Client: A serine at the start of a helix stands out in this site, beside a hydrophobic patch edged with charges. The target is a bacterial carrier domain-containing protein: MQNAETANSELFKDVVQLIVEAVNLRGVDASTLTPETSLREGGLELDSIDILEIVVTIEHRYGVKIANAEDGKKHFRNLGSIAEFVRQHRVQP

The starting nanobody, numbered sequentially like the target, is: QVQLQESGGGLVQPGGSLRLSCAASGSSDFIVNMGWYRQPPGKQREWVATIDFFDSPKYADSVKGRFAISRDNAKNTVYLQMNDLKPEDTAVYYCNALSRYGNSWGQGTQVTVSS

A model of the two together, with the target as the first chain:
Amino acid sequence: MQNAETANSELFKDVVQLIVEAVNLRGVDASTLTPETSLREGGLELDSIDILEIVVTIEHRYGVKIANAEDGKKHFRNLGSIAEFVRQHRVQP
Amino acid sequence: QVQLQESGGGLVQPGGSLRLSCAASGSSDFIVNMGWYRQPPGKQREWVATIDFFDSPKYADSVKGRFAISRDNAKNTVYLQMNDLKPEDTAVYYCNALSRYGNSWGQGTQVTVSS
Repeated sequence: MQNAETANSELFKDVVQLIVEAVNLRGVDASTLTPETSLREGGLELDSIDILEIVVTIEHRYGVKIANAEDGKKHFRNLGSIAEFVRQHRVQP
Repeated sequence: QVQLQESGGGLVQPGGSLRLSCAASGSSDFIVNMGWYRQPPGKQREWVATIDFFDSPKYADSVKGRFAISRDNAKNTVYLQMNDLKPEDTAVYYCNALSRYGNSWGQGTQVTVSS
């Protein structure tokens, strides 16, 4: 079976692909995205509607719940923090 | 379902200040965007200010430099500091929030700027 580092790498790729599709990021090469990639200015430059779409999509896909705005801001700092949130809380692969 | 309650309106003289507050009651839901709109007497509701998920504010031209929006994410509360108030700022001020349930609106708070 895959070790934890390989499984985490595959999860990151899954989460990134899901995000790219959810907010329809045209012209973004997914291979250039890293765990440190920011969601705001200087990174993906997402607006509030994009964030909401990602939240809803992530919750549906992985069976997780972002309970409140404070938790949302905590977990939605960059792509890596989103993937780590999913890793810790997912109820489905 | 997000329920919004505004407070802080009242009567103030031109040049004065007021601070409006709007709290999302009972809500721990993910609120990505909050803002303020106003409806002057006999006119349509107009946008005043918005603060986004990243706490970046935007303002209508008519209030830039005089109004400041902020929010406390732990309390799901948005504030509107209104300085240098003018008679044309007289309106019912409405709070707005965007969540997974769409846009929610408060009942409004009256601001009257008069001598």

Consultant: That serine is target S48. Every structure and binding effect we discuss is computed, not measured.

Client: Binder V32 packs against target S48 and L52, binder F54 against target L39, R40 and I51, and binder L98 against target L52. Do V32->T, F54->V and L98->S weaken binding?

Consultant: Yes, predicted binding is far weaker, with no reliable pose. Losing hydrophobic surface from all three CDR loops may be responsible.

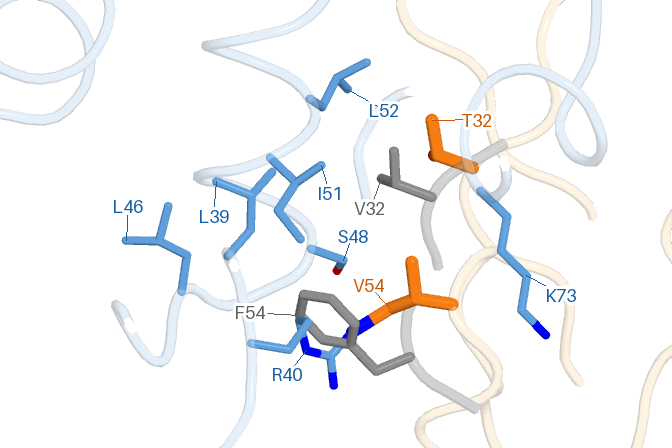
F54->V and V32->T near target R40, I51 and L52, with old side chains gray, new ones orange and target residues blue. Only one of the repeated predictions is pictured each time, with dashes for its possible hydrogen bonds; the discussion ignores those that don't recur across predictions.

Client: Should D29->T with F53->N be avoided? In CDR1, D29 grazes target A67 to A69. In CDR2, F53 rests against target I51, G72, K73 and F76, its backbone hydrogen-bonding to S48.

Consultant: Yes, modelled binding drops sharply. No dependable pose emerges, perhaps because asparagine cannot replace the ring's packing.

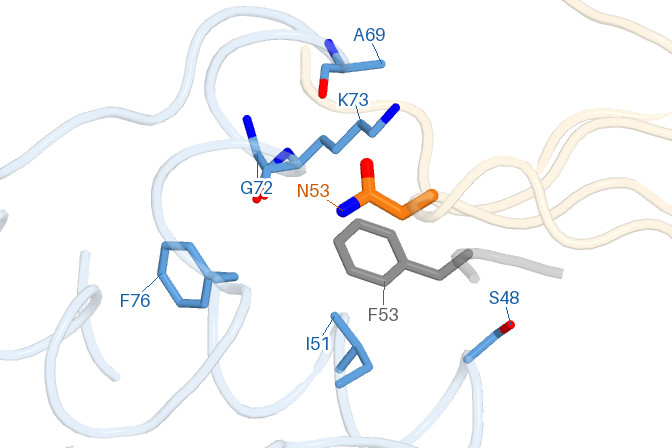
F53->N near target I51 and F76.

Client: How would you classify S28->T, D29->R and V32->W? Of these CDR1 residues, only V32 packs against the target.

Consultant: Predicted binding is greatly decreased. The placement is uncertain, so crowding by tryptophan is only a guess.

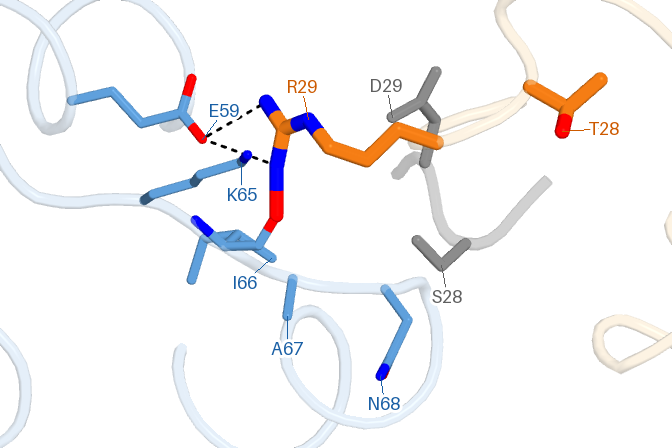
D29->R and S28->T near target K65 and A67.

Client: Binder F30 lies against target V55, I66, N68, A69 and G72, and binder I31 brushes A69. Does a variant with F30->Y, I31->W and F54->Y retain, exceed or fall short of the starting binding?

Consultant: It falls short in the prediction. Y30 keeps only target V55 and I66, while W31 stays peripheral. Y54 keeps target R40 and hydrogen-bonds to the F76 backbone, but leaves L39 and I51. Lost packing probably outweighs new polar contacts.

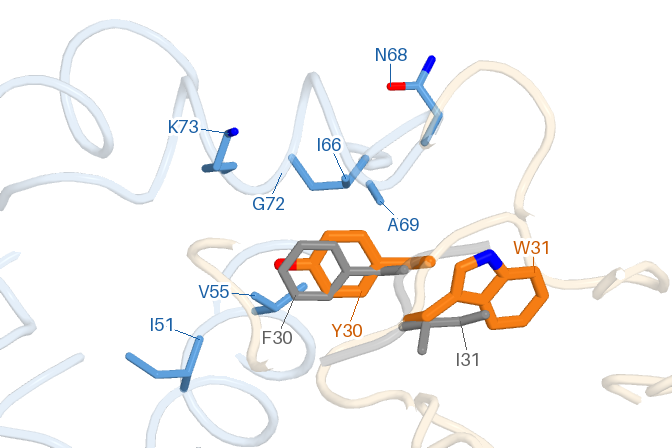
F30->Y and I31->W near target V55, I66 and A69.

Client: Do F30->V, D52->T and R100->Q make the binder less effective? D52 grazes target S48, and R100 in CDR3 forms a salt bridge with target E59, close to K65.

Consultant: No, it is predicted to be about equally effective, so the start remains the working design. V30 holds target I66, N68 and A69. Q100 gives up both the salt bridge and the like-charge proximity, which may offset each other.

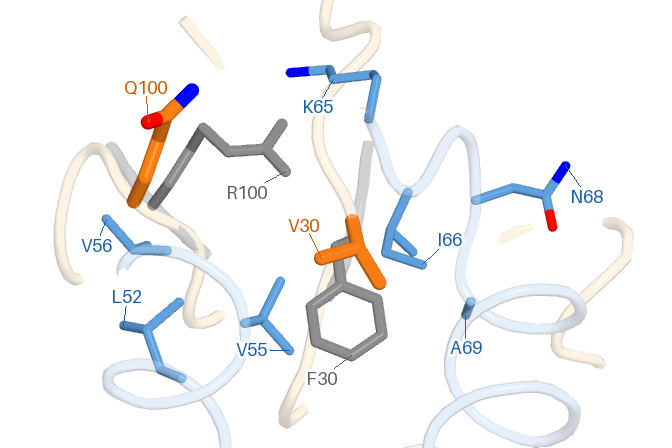
F30->V and R100->Q near target K65 and I66.

Client: Do V32->I, L98->Q and S99->Y weaken binding? All three original residues meet target L52, S99 only faintly.

Consultant: Yes, computed binding is weaker. I32 keeps target L52 but loses S48, Q98 merely brushes target I49, and Y99 finds no lasting contact. Poorer packing along this helix is a likely cause.

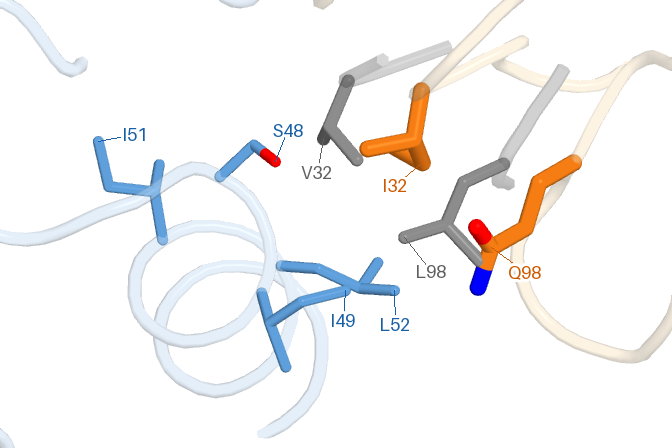
V32->I and L98->Q near target S48 and L52.

Client: Should N33->E, D55->E and S99->D be avoided? Binder N33 rests on target S48, and binder D55 pairs with target K73.

Consultant: No, they boost predicted binding greatly, and all three enter the working design. E33 adds a hydrogen bond to target S48, E55 keeps the salt bridge, and D99 stays marginal. Binder F54 shifts from target L39 and I51 toward K73, F76 and R77. A carboxylate is a good partner for serine, but no single substitution can take the credit.

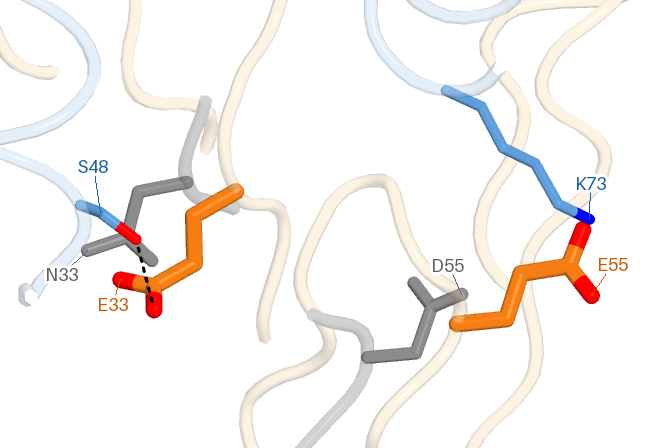
N33->E and D55->E near target S48 and K73.

Client: Classify V32->S with F53->D. The valine now covers target S48, I51 and L52, and the ring keeps its packing partners.

Consultant: Modelled binding is greatly decreased. S32 hydrogen-bonds to the target's S48 backbone, and D53 trades the ring's contacts for a salt bridge with target R40. These polar bonds apparently cannot repay the lost hydrophobic burial.

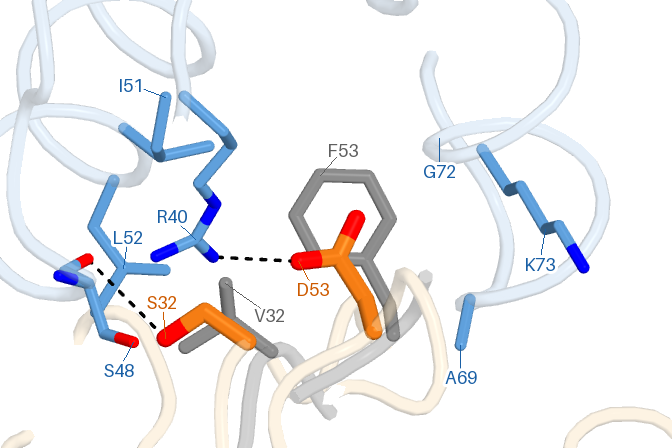
F53->D and V32->S near target R40, S48 and I51.

Client: How does D52->T with F54->W compare with the working design? D52 now forms a salt bridge with target R40, and F54 touches target R40, K73, F76 and R77.

Consultant: It exceeds it in predicted binding, and both substitutions carry forward. T52 only grazes target S48. W54 packs against target L39, R40 and I51 and hydrogen-bonds to the F76 backbone. An indole offers both a broad face and an NH donor, which plausibly helps, though its effect is not isolated.

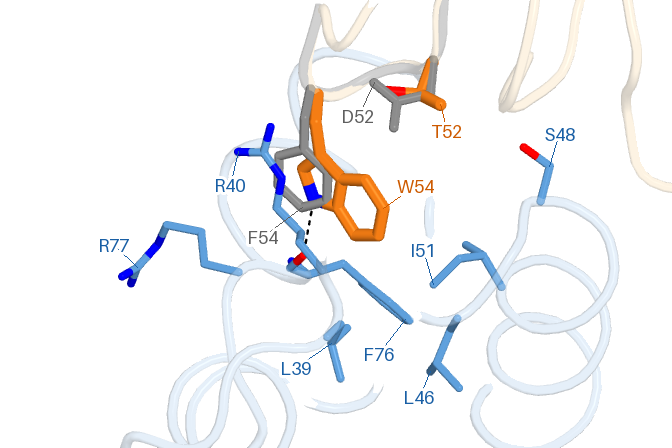
F54->W and D52->T near target L39, R40 and F76.

Client: Do F53->Y, S56->A and D99->L make it less effective? F53 sits in its usual pocket, S56 hydrogen-bonds to target R40, and D99 skims target L52.

Consultant: Yes, it is expected to bind less well. Y53 keeps the packing and bonds to the target's F76 backbone, L99 remains marginal, and A56 loses target R40. That loss, or the cost of burying a hydroxyl, could explain it.

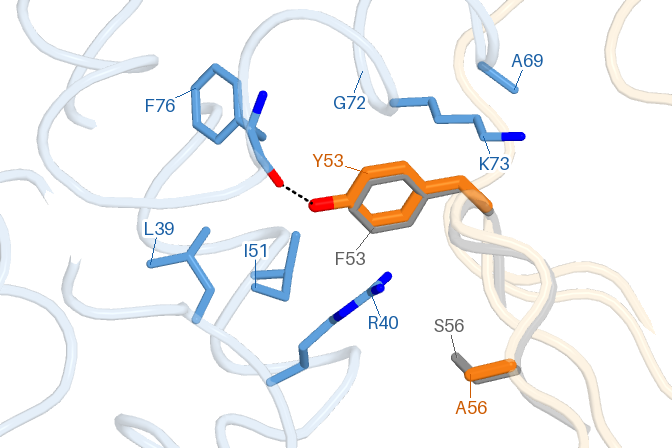
F53->Y and S56->A near target R40 and F76.

Client: Do D29->F, E33->S and F53->W weaken binding? D29 brushes target K65 and A67, E33 bonds to target S48, and F53 reaches target F76.

Consultant: Yes, predicted binding is much weaker. F29 stays peripheral and S33 keeps the bond. W53 leaves target F76 for V55 and A69, while binder F30 loses target I51 and G72, suggesting that the larger ring crowds its neighbour.

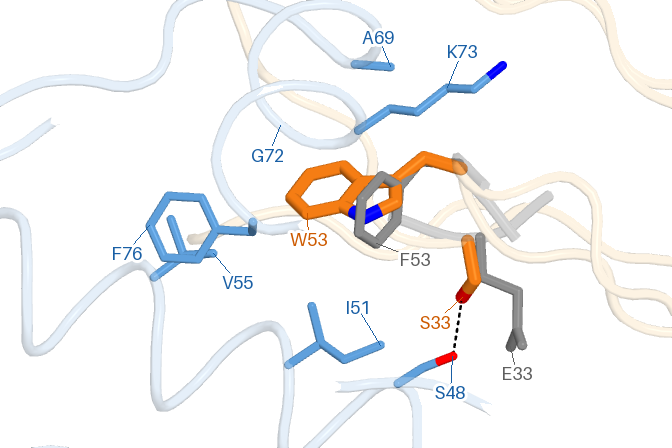
F53->W and E33->S near target S48, V55 and G72.

Client: Should V32->S with D99->R be avoided? Both original residues border target L52, with V32 also covering target S48 and I51.

Consultant: Yes, computed binding drops steeply. S32 again bonds to the target's S48 backbone but loses I51, and R99 hardly engages. Lost packing is a plausible cause, though charge reversal may contribute.

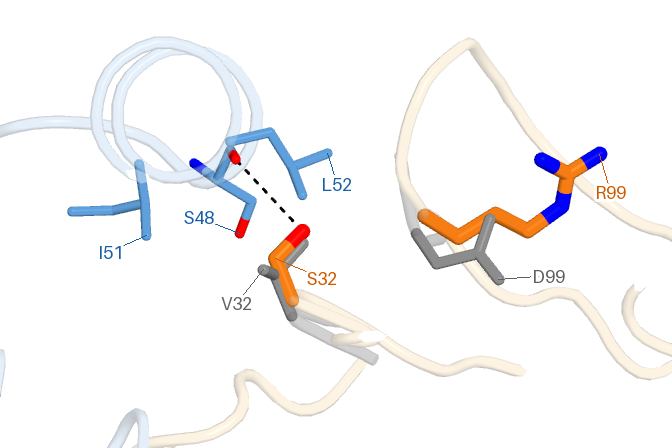
V32->S and D99->R near target S48, I51 and L52.

Client: Classify D29->V, F53->L and W54->L. D29 is peripheral, while both rings touch target I51 and F76.

Consultant: Predicted binding is greatly decreased. V29 stays marginal, and L53 reaches only target A69 and G72. L54 keeps its packing partners but bonds to target R40 instead of F76. Leucines probably fill this surface less fully.

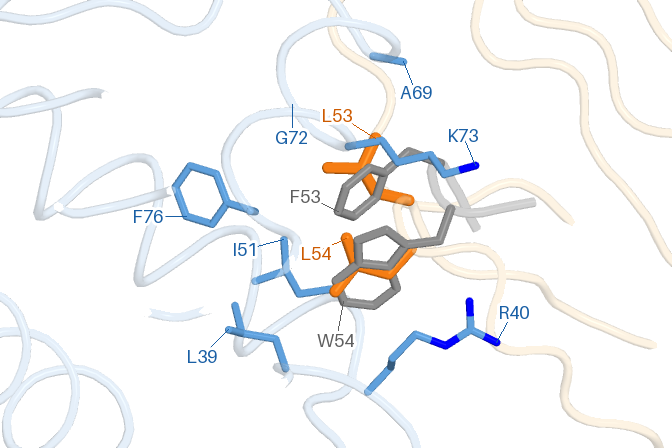
W54->L and F53->L near target I51, G72 and F76.

Client: Do V32->I, W54->L and S56->I retain the working design's binding? V32 and W54 share target I51, and S56 bonds to target R40.

Consultant: The prediction falls far short. Neither I32 nor L54 reaches target I51, and I56 replaces its hydrogen bond with packing. Uncovering I51 may be the main cost.

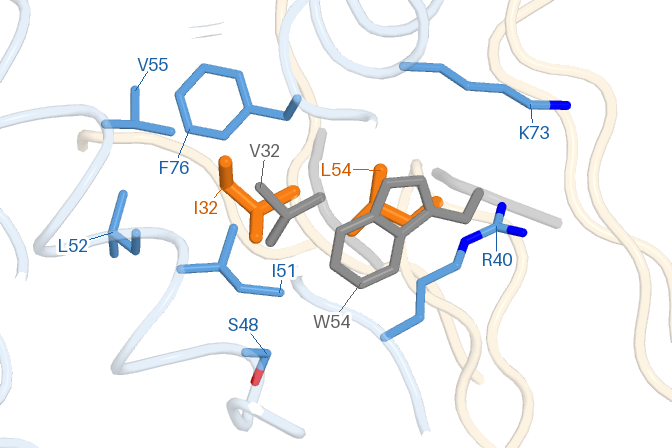
W54->L and V32->I near target R40, I51 and L52.

Client: Do F30->Y, K58->R and R100->E make it less effective? F30's patch now includes target I51, K58 has no stable contact, and R100 pairs with target E59.

Consultant: Yes, far less effective by prediction, with no trustworthy pose. Glutamate might repel target E59, and the added hydroxyl may suit the hydrophobic patch poorly.

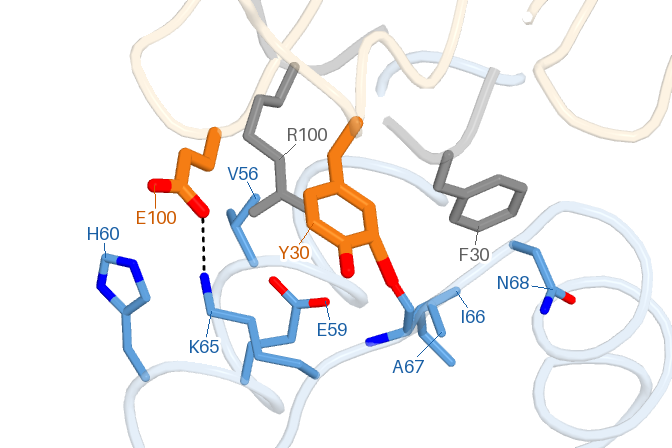
F30->Y and R100->E near target E59, K65 and I66.

Client: Should S28->D, E33->D and D99->N be avoided? S28 has no steady partner, E33 bonds to target S48, and D99 skims target L52.

Consultant: Not necessarily; they are predicted to be roughly neutral, and the working design stands. D33 keeps the hydrogen bond and the others remain peripheral, which probably explains the tolerance.

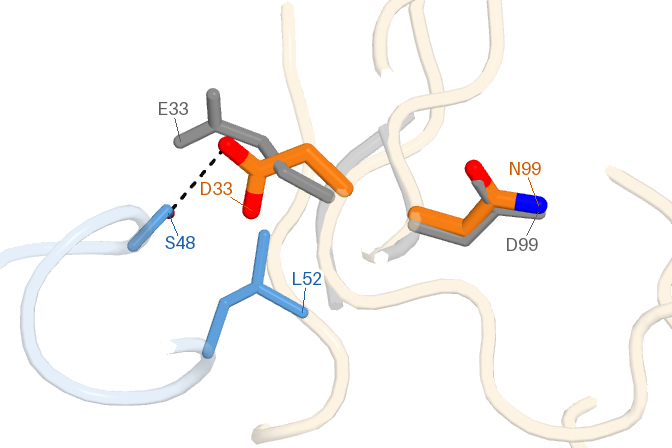
E33->D and D99->N near target S48 and L52.

Client: Do D29->N and F53->W weaken binding? D29 grazes the edge, and F53 contacts target I51, G72, K73 and F76.

Consultant: Yes, modelled binding is far weaker. N29 stays marginal. W53 bonds to the target's G72 backbone but loses F76, and binder W54 loses its own bond to that residue. The pocket seems better sized for phenylalanine.

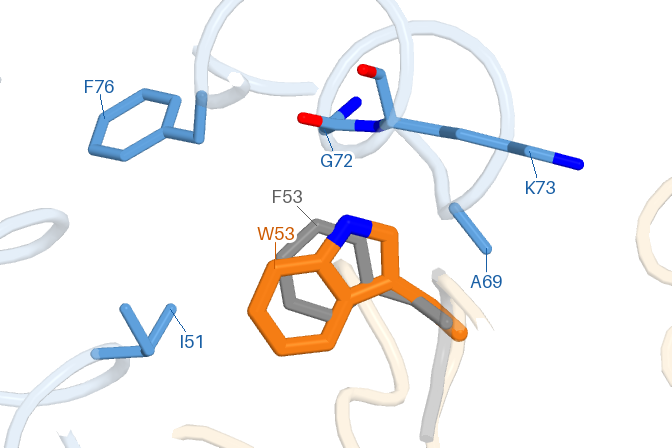
F53->W near target G72, K73 and F76.

Client: Which design is best overall?

Consultant: The one carrying N33->E, D52->T, F54->W, D55->E and S99->D, with a confidently modelled interface and far better predicted binding than the start: QVQLQESGGGLVQPGGSLRLSCAASGSSDFIVEMGWYRQPPGKQREWVATITFWESPKYADSVKGRFAISRDNAKNTVYLQMNDLKPEDTAVYYCNALDRYGNSWGQGTQVTVSS

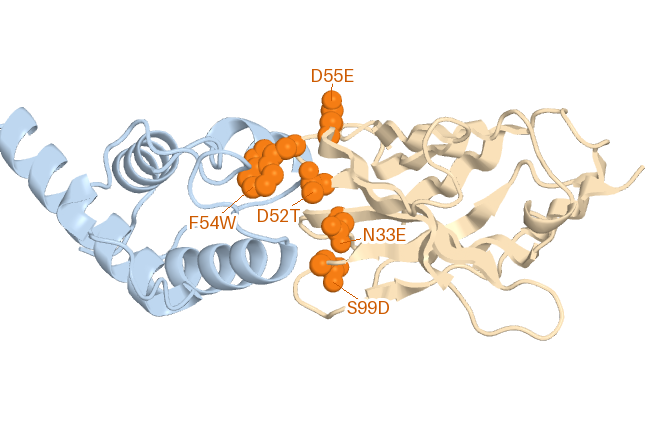
The final complex, with the target pale blue, the binder pale orange and substituted side chains as orange spheres.

Client: What does this target want from a binder?

Consultant: The predictions favor hydrophobic cover around target I51 and L52, supplied by binder F30, V32, F53, W54 and L98. Around that core they favor an acidic residue at binder position 33 for target S48, another at 55 for target K73, and a serine at 56 for target R40.

Because substitutions come in groups, rules for single positions are inferences. Still, every variant replacing V32 or F53 fares worse, whether the new side chain is larger or more polar, so size appears to matter alongside hydrophobicity. The predictions also discourage tyrosine at binder position 30, aliphatic residues at 54, and a negative charge facing target E59.